Tuning a nanobody against an Actinopolyspora mortivallis phospholipase

The surface this nanobody covers on the Actinopolyspora mortivallis phospholipase is largely helical. Leucines and aromatic residues form a hydrophobic patch, bordered by arginines, an aspartate, a glutamine and stretches of loop. All structures and binding changes described here are computed from predicted interfaces, not measured.

Target sequence: MSFGKRPHGRLRLTVLTTLCAALLGGTTTAQAATTGQDPRALTDHYLFEITLEEFVHVRSERPHRDELDWSSDACSYSPDEPLGYEFTASCQRHDFGYRNYKKQGRFTEQNRRAIDDNFRADMYSSCAGEALCERAADLYYLAVRQFGGQSRSTAEAVEKALSSAKDSVSD

Starting nanobody: EVQLVESGGGLVQTGGSLRLSCTASGSISRFAIMGWYRQVPGTQYELVAGIFGNGSANYEDSVKGRFTISRDNAKNTLYLQMNSLKPEDTGMYYCAGADPDYPPSSWGQGTQVTVSS

Predicted starting complex, target first:
Amino acid sequence: MSFGKRPHGRLRLTVLTTLCAALLGGTTTAQAATTGQDPRALTDHYLFEITLEEFVHVRSERPHRDELDWSSDACSYSPDEPLGYEFTASCQRHDFGYRNYKKQGRFTEQNRRAIDDNFRADMYSSCAGEALCERAADLYYLAVRQFGGQSRSTAEAVEKALSSAKDSVSD
Amino acid sequence: EVQLVESGGGLVQTGGSLRLSCTASGSISRFAIMGWYRQVPGTQYELVAGIFGNGSANYEDSVKGRFTISRDNAKNTLYLQMNSLKPEDTGMYYCAGADPDYPPSSWGQGTQVTVSS
Repeated sequence: MSFGKRPHGRLRLTVLTTLCAALLGGTTTAQAATTGQDPRALTDHYLFEITLEEFVHVRSERPHRDELDWSSDACSYSPDEPLGYEFTASCQRHDFGYRNYKKQGRFTEQNRRAIDDNFRADMYSSCAGEALCERAADLYYLAVRQFGGQSRSTAEAVEKALSSAKDSVSD
Repeated sequence: EVQLVESGGGLVQTGGSLRLSCTASGSISRFAIMGWYRQVPGTQYELVAGIFGNGSANYEDSVKGRFTISRDNAKNTLYLQMNSLKPEDTGMYYCAGADPDYPPSSWGQGTQVTVSS
């Protein structure tokens, strides 16, 4: 009698459950190998694969600072929320995306769009379904879509958007 | 608080055109950013287009080349010119504005756009 009997083929679902139990080690190994060594894989993990709350916790420790740029000027040069809502964490992750993709030579318009879309999703997660908060988030998104490609930071893109009314009115 | 009132919606056939208006109770020149949104009932609001104080505009991919956002500060009115309408453009349309010195405006009642096949 071989171990290859087909009833264990149905226990492949049980073996898949055992693979889920082996996620105690096996899945950890795969994640650790990718995340721990390649700066691009670390960036994408912190940017796209964890929650905003988890990102805030990770950022407080600034892991891999020799490979990753954790710098940020948040959402504005002003001391408060310029549109009346707190998006500091979302802006910090957006800066993390922009600065590390630039450092890694992969800051294309296609990739910038993905980082900007993630920024909108992050701000929405901070809004807890409040419609006015989501409206403010969309306006920050518009600012980075329009001005982010020529900006060093989220704050600079937002400043360009907000100052555009002053420039058009002054004359 | 500046109030925004949407108008200009209606029933049109596929390929038709509509011009939406968003009239403010006060000056819109103070808004650094204004936008048009749409919603099919039971879904999230979709940002359709935005316009900045300097007149530059940004559009969602699904409407780019078909829709044009504009603002007339003298009339305190934001516009959305919608051309080549498709059934998927059907929804309730809303406008909004934001400014550092004023909170975001409340949603208005909206204006219904219905595009028949």

Numbering is sequential along each chain, not by an antibody scheme. At the start, the binder's Phe52, in the second of its three binding loops (CDR2), lies against target Leu142, Ala143, Gln146, Phe147 and Ala161. Its framework residues Glu60 and Asp61 form salt bridges with target Arg120 and Arg113, respectively. Each variant mutates the current lead, the best binder so far.

1. Once p.Gly50Val is introduced, the predicted interaction weakens sharply. Gly50 in CDR2 only grazes target Leu142, and with valine the binder cannot be placed reliably. A branched side chain may not fit where glycine sits, but there are no trustworthy new contacts to confirm this. The starting design remains the current lead.

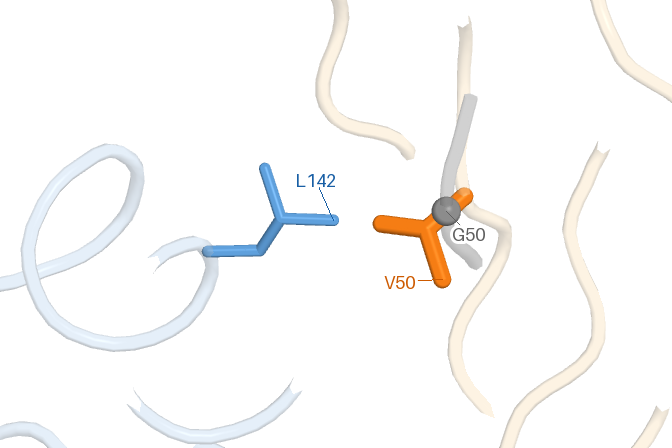
The p.Gly50Val site, with the old residue in gray, the new side chain in orange and target Leu142 in blue. The close-ups each come from a single predicted structure, whose polar contacts are dashed; the text goes by what most predictions agree on, which may be fewer bonds.

2. After p.Ala98Leu and p.Asp101Arg, the predicted affinity is higher. In CDR3, Leu98 keeps alanine's contact with target Leu139 and also reaches Arg135, while the binder's Arg101 brushes target Pro82, where aspartate had no stable partner. Framework Tyr37 gains a hydrogen bond to target Asp138. Fuller packing by leucine is plausible, but the two effects cannot be separated. Both mutations are carried forward.

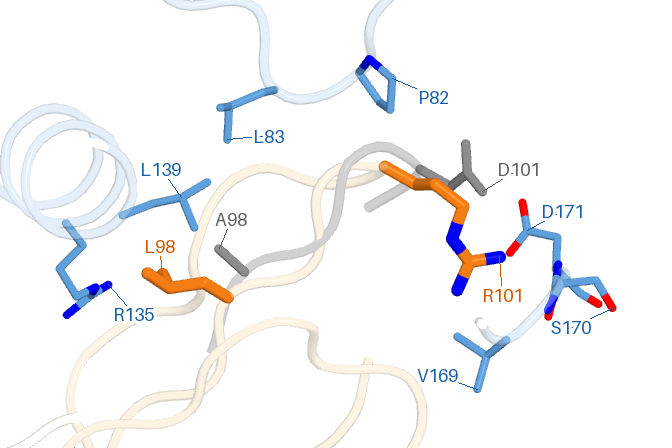
Mutations p.Ala98Leu and p.Asp101Arg, with target residues including Pro82, Arg135 and Leu139.

3. If p.Ile33Arg and p.Pro104Phe are introduced, binding is expected to weaken greatly. In the current lead, Ile33 of CDR1 rests on target Leu139 and Leu142, and Pro104 of CDR3 on target Arg135. The variant has no dependable binding arrangement. Burying a charge among leucines is probably costly, though the bulky phenylalanine could also interfere. Neither is kept.

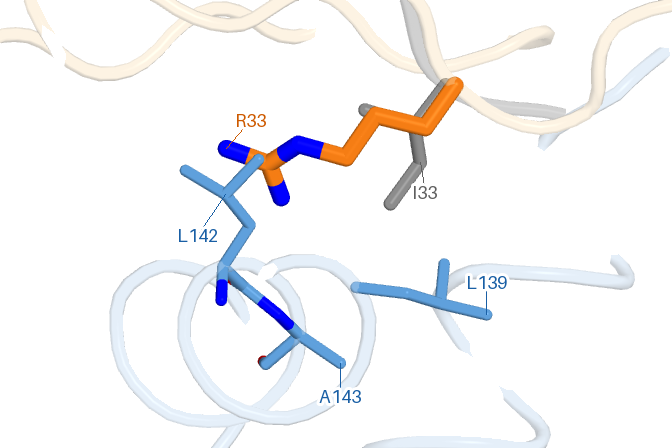
Mutation p.Ile33Arg, laid onto the earlier design's pose beside target Leu139, Leu142 and Ala143.

4. Carrying p.Asn54Ser and p.Ser56His, the modelled complex appears about as stable as the current lead. In CDR2, position 54 loses its backbone hydrogen bond and most of its contact with target Ser164. His56 in the same loop adds a hydrogen bond to target Gln146 and reaches Phe147. The gain and loss may cancel, and the pair is set aside.

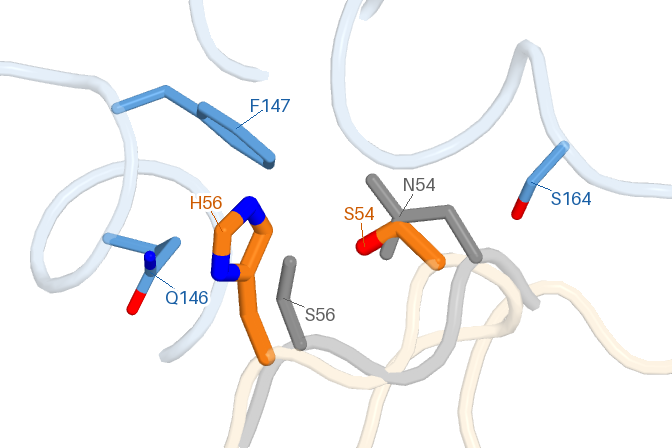
Mutations p.Asn54Ser and p.Ser56His, with target Gln146, Phe147 and Ser164.

5. Once p.Gly53Leu is introduced, the computed interaction persists essentially unaltered. This CDR2 glycine skims target Ser164 and Ala165, and leucine skims only Ser164. The binder shifts, and its Asn54 stops packing against that serine. The extra bulk seems tolerated but finds nothing useful to fill, so glycine stays.

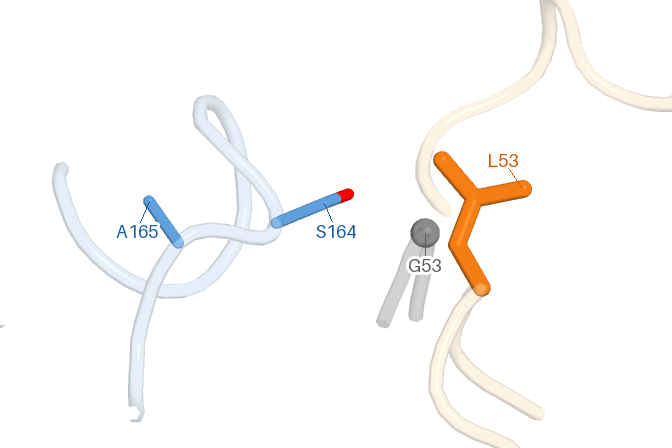
Mutation p.Gly53Leu beside target Ser164 and Ala165.

6. After p.Pro100Val, the predicted affinity rises. Proline in CDR3 contacts target Leu162, whereas valine also reaches Tyr77 and Leu83 and makes a backbone-to-backbone hydrogen bond with Leu83. The binder's Arg101 now bonds to the backbone of target Leu162, and its Pro104 moves from target Arg135 to Leu83. Unlike proline, valine has a backbone NH and no constraining ring, which may let the loop settle against these hydrophobic residues. This variant becomes the current lead.

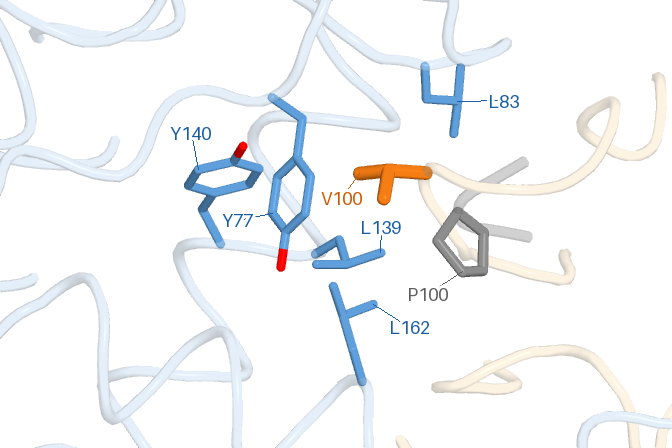
Mutation p.Pro100Val among target Tyr77, Leu83, Leu139, Tyr140 and Leu162.

7. If p.Ser29Asn and p.Tyr102Asp are introduced, binding is predicted to weaken. Ser29 in CDR1 shares a backbone hydrogen bond with target Lys166, which asparagine merely brushes. Tyr102 in CDR3 lies against target Val169, while aspartate finds no lasting contact. The binder also loses contacts with target Leu162 and Ser164, suggesting a looser hold on that whole stretch. Either mutation could be responsible, and both are dropped.

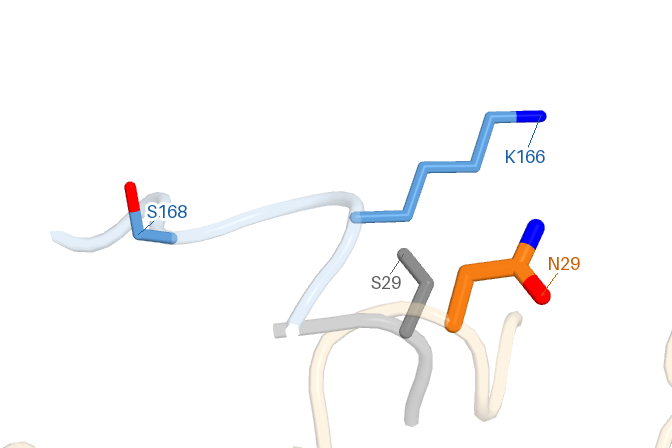
Mutation p.Ser29Asn near target Lys166 and Ser168.

8. Carrying p.Ser105Asp, the modelled complex appears roughly as stable as the current lead. Neither residue at this CDR3 position engages the target consistently, which may explain the tolerance. Contacts made by the binder's Ser29 and Arg101 lapse without evident cost. Serine is retained.

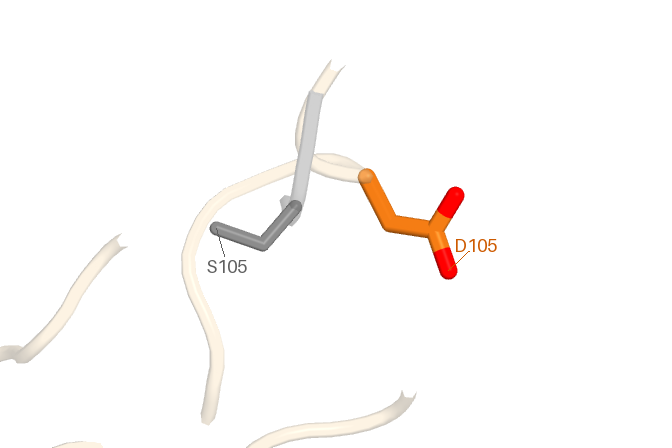
Mutation p.Ser105Asp, with no target residue close enough to draw.

9. Once p.Arg101Gly and p.Pro103Arg are introduced, the predicted interaction becomes much weaker. In CDR3, position 101 loses its hydrogen bond to the backbone of target Leu162. Although the new Arg103 meets target Pro82, the binder shifts, separating its Leu98 from target Arg135 and its Val100 from target Tyr77. Adding glycine while removing proline may leave the loop too flexible. The current lead stands.

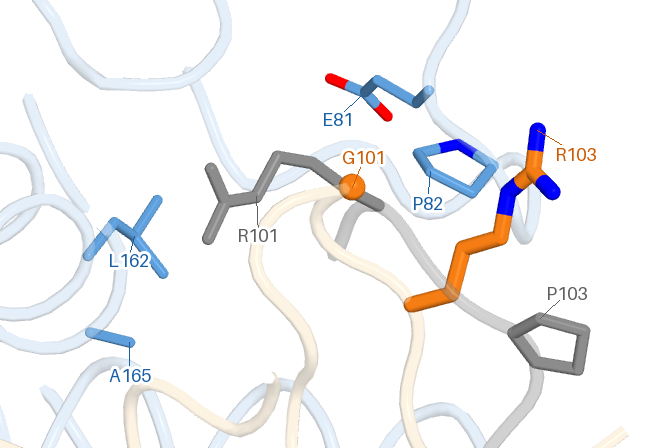
Mutations p.Arg101Gly and p.Pro103Arg, with target Glu81, Pro82, Leu162 and Ala165.

10. After p.Phe52Arg and p.Gly53Leu, the computed affinity is far lower. The binder's Phe52 had filled the patch around target Leu142 and Phe147, and its Gly53 backbone had bonded to target Ser164. No reliable placement emerges for the variant. Since p.Gly53Leu alone was tolerated in an earlier lead, the likelier cause is exchanging an aromatic ring for a charge. Both are discarded.

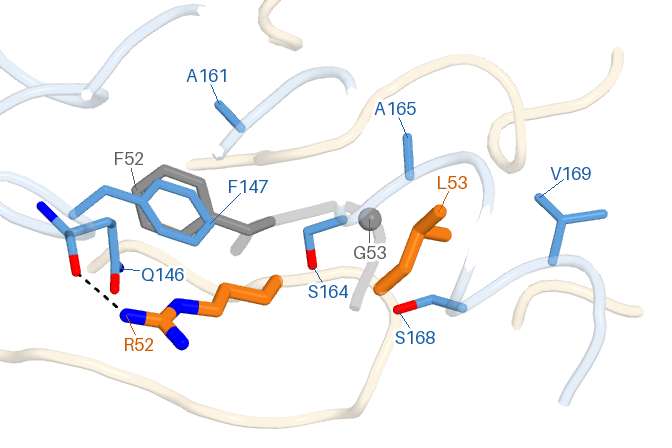
Mutations p.Phe52Arg and p.Gly53Leu, with target residues including Gln146, Phe147, Ala161 and Ser164.

11. If p.Asp99Met is introduced, binding is expected to fall steeply. Asp99 in CDR3 makes only glancing contact with target Leu83, Leu139, Leu162 and Ala165, and methionine holds none of these. The binder moves, its Val100 losing target Tyr77 and the backbone bond to Leu83, and its Leu98 losing target Arg135. Aspartate may therefore help shape the loop so that its neighbors can bind. It stays in place.

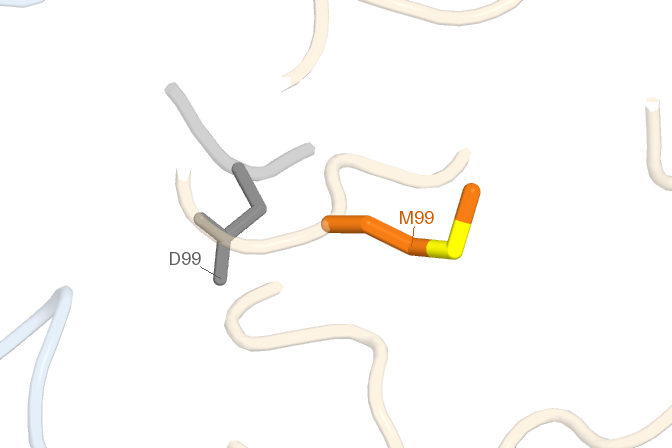
Mutation p.Asp99Met, with the old binder laid onto the new pose and no target residue near enough to draw.

12. Carrying p.Val100Leu and p.Arg101Ser, the modelled complex appears less stable than the current lead. In a shifted pose, the binder's Leu100 keeps target Leu162 but trades Tyr77 and Leu83 for Leu139. Serine loses arginine's hydrogen bond to the target backbone. Leucine may be too long for valine's niche, or serine too short to reach, and neither is adopted.

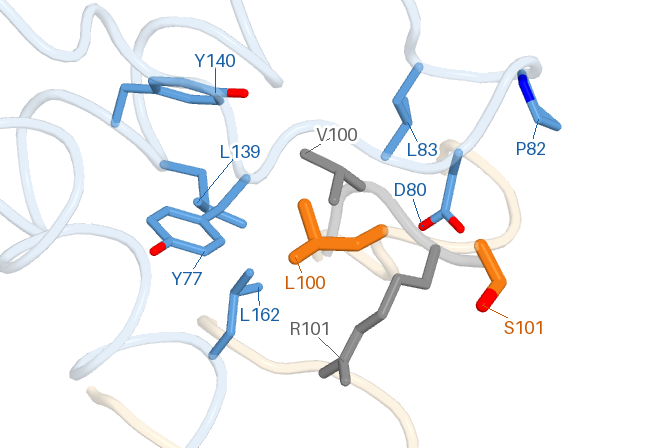
Mutations p.Val100Leu and p.Arg101Ser, with target residues including Tyr77, Leu83, Leu139 and Leu162.

13. Once p.Leu98Ile is introduced, the predicted interaction is about the same. Leucine in CDR3 contacts target Arg135, Asp138 and Leu139, and isoleucine keeps only Leu139. The binder's Pro103 picks up target Pro82, perhaps compensating. The current lead keeps leucine.

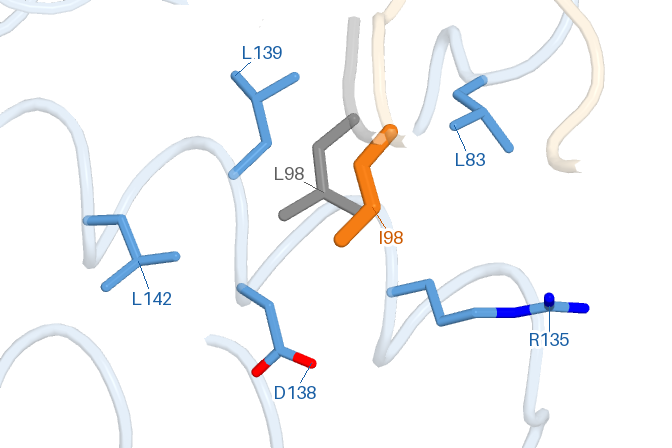
Mutation p.Leu98Ile, with target residues including Arg135, Asp138 and Leu139.

14. After p.Ile33Leu and p.Asn58Trp, the computed affinity is higher. Leu33 in CDR1 preserves the contacts with target Leu139 and Leu142. In CDR2, asparagine had touched only target Leu142, whereas tryptophan spreads across Tyr141, Leu142, Arg145 and Gln146. The binder's Ala57 backbone also gains a hydrogen bond to target Gln146. The broad ring is the likelier contributor, although it is not tested alone. Both mutations join the current lead.

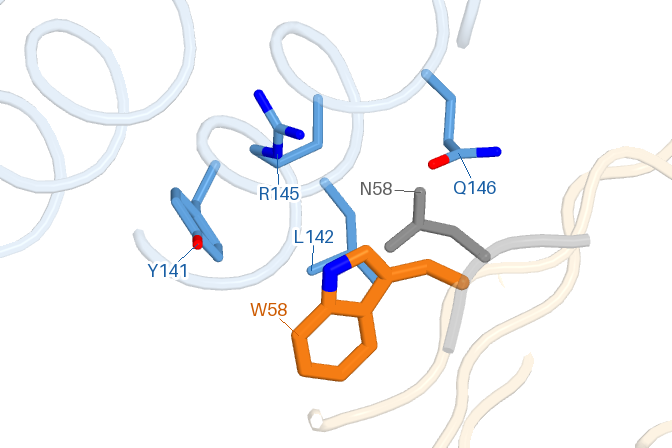
Mutation p.Asn58Trp beside target Tyr141, Leu142, Arg145 and Gln146.

15. If p.Phe52Leu and p.Gly53Asn are introduced, binding is predicted to weaken. Leucine in CDR2 retains target Gln146 but gives up phenylalanine's contacts with Leu142, Ala143, Phe147 and Ala161. The new Asn53 bonds to the backbone of target Ala165, apparently too little to repay the lost packing. Neither is kept.

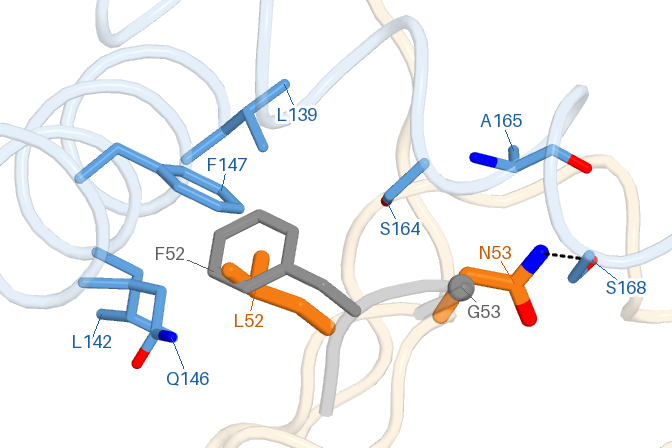
Mutations p.Phe52Leu and p.Gly53Asn, with target residues including Leu142, Gln146, Phe147 and Ala165.

The best design overall is variant 14, combining p.Ile33Leu, p.Asn58Trp, p.Ala98Leu, p.Pro100Val and p.Asp101Arg. It is predicted to bind far better than the starting nanobody, through a confidently modelled interface.

Final sequence: EVQLVESGGGLVQTGGSLRLSCTASGSISRFALMGWYRQVPGTQYELVAGIFGNGSAWYEDSVKGRFTISRDNAKNTLYLQMNSLKPEDTGMYYCAGLDVRYPPSSWGQGTQVTVSS

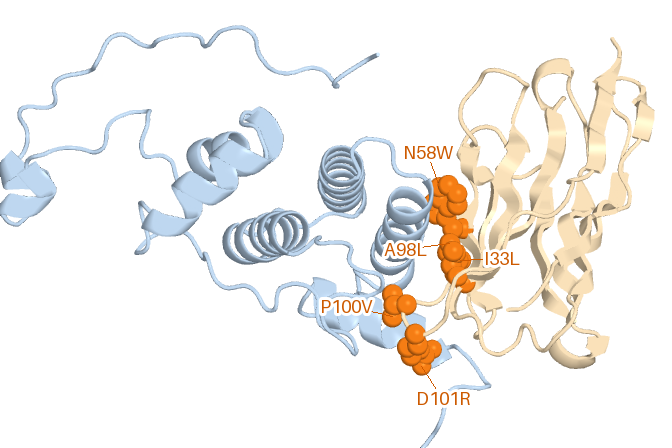
The final complex, with the target in pale blue, the binder in pale orange and side chains that differ from the start as orange spheres.

Against this target, the predictions favor broad hydrophobic coverage of the helical patch. That means an aromatic ring at binder position 52, an aliphatic side chain at 33 facing target Leu139 and Leu142, and probably a large aromatic at 58. In CDR3 they favor leucine or isoleucine at 98, aspartate at 99 and valine at 100, the only gain traced to a single mutation. Arginine at 101 accompanies the better designs, though its role is never isolated. Polar contacts complete the interface, including binder Tyr37 with target Asp138 and binder Asp61 with target Arg113.

The predictions argue against valine at binder position 50 and methionine at 99, even though the original residues hardly meet the target. With less certainty, because those mutations came in pairs, they also disfavor charges at 33 or 52, a smaller side chain at 52, and changes likely to loosen CDR3.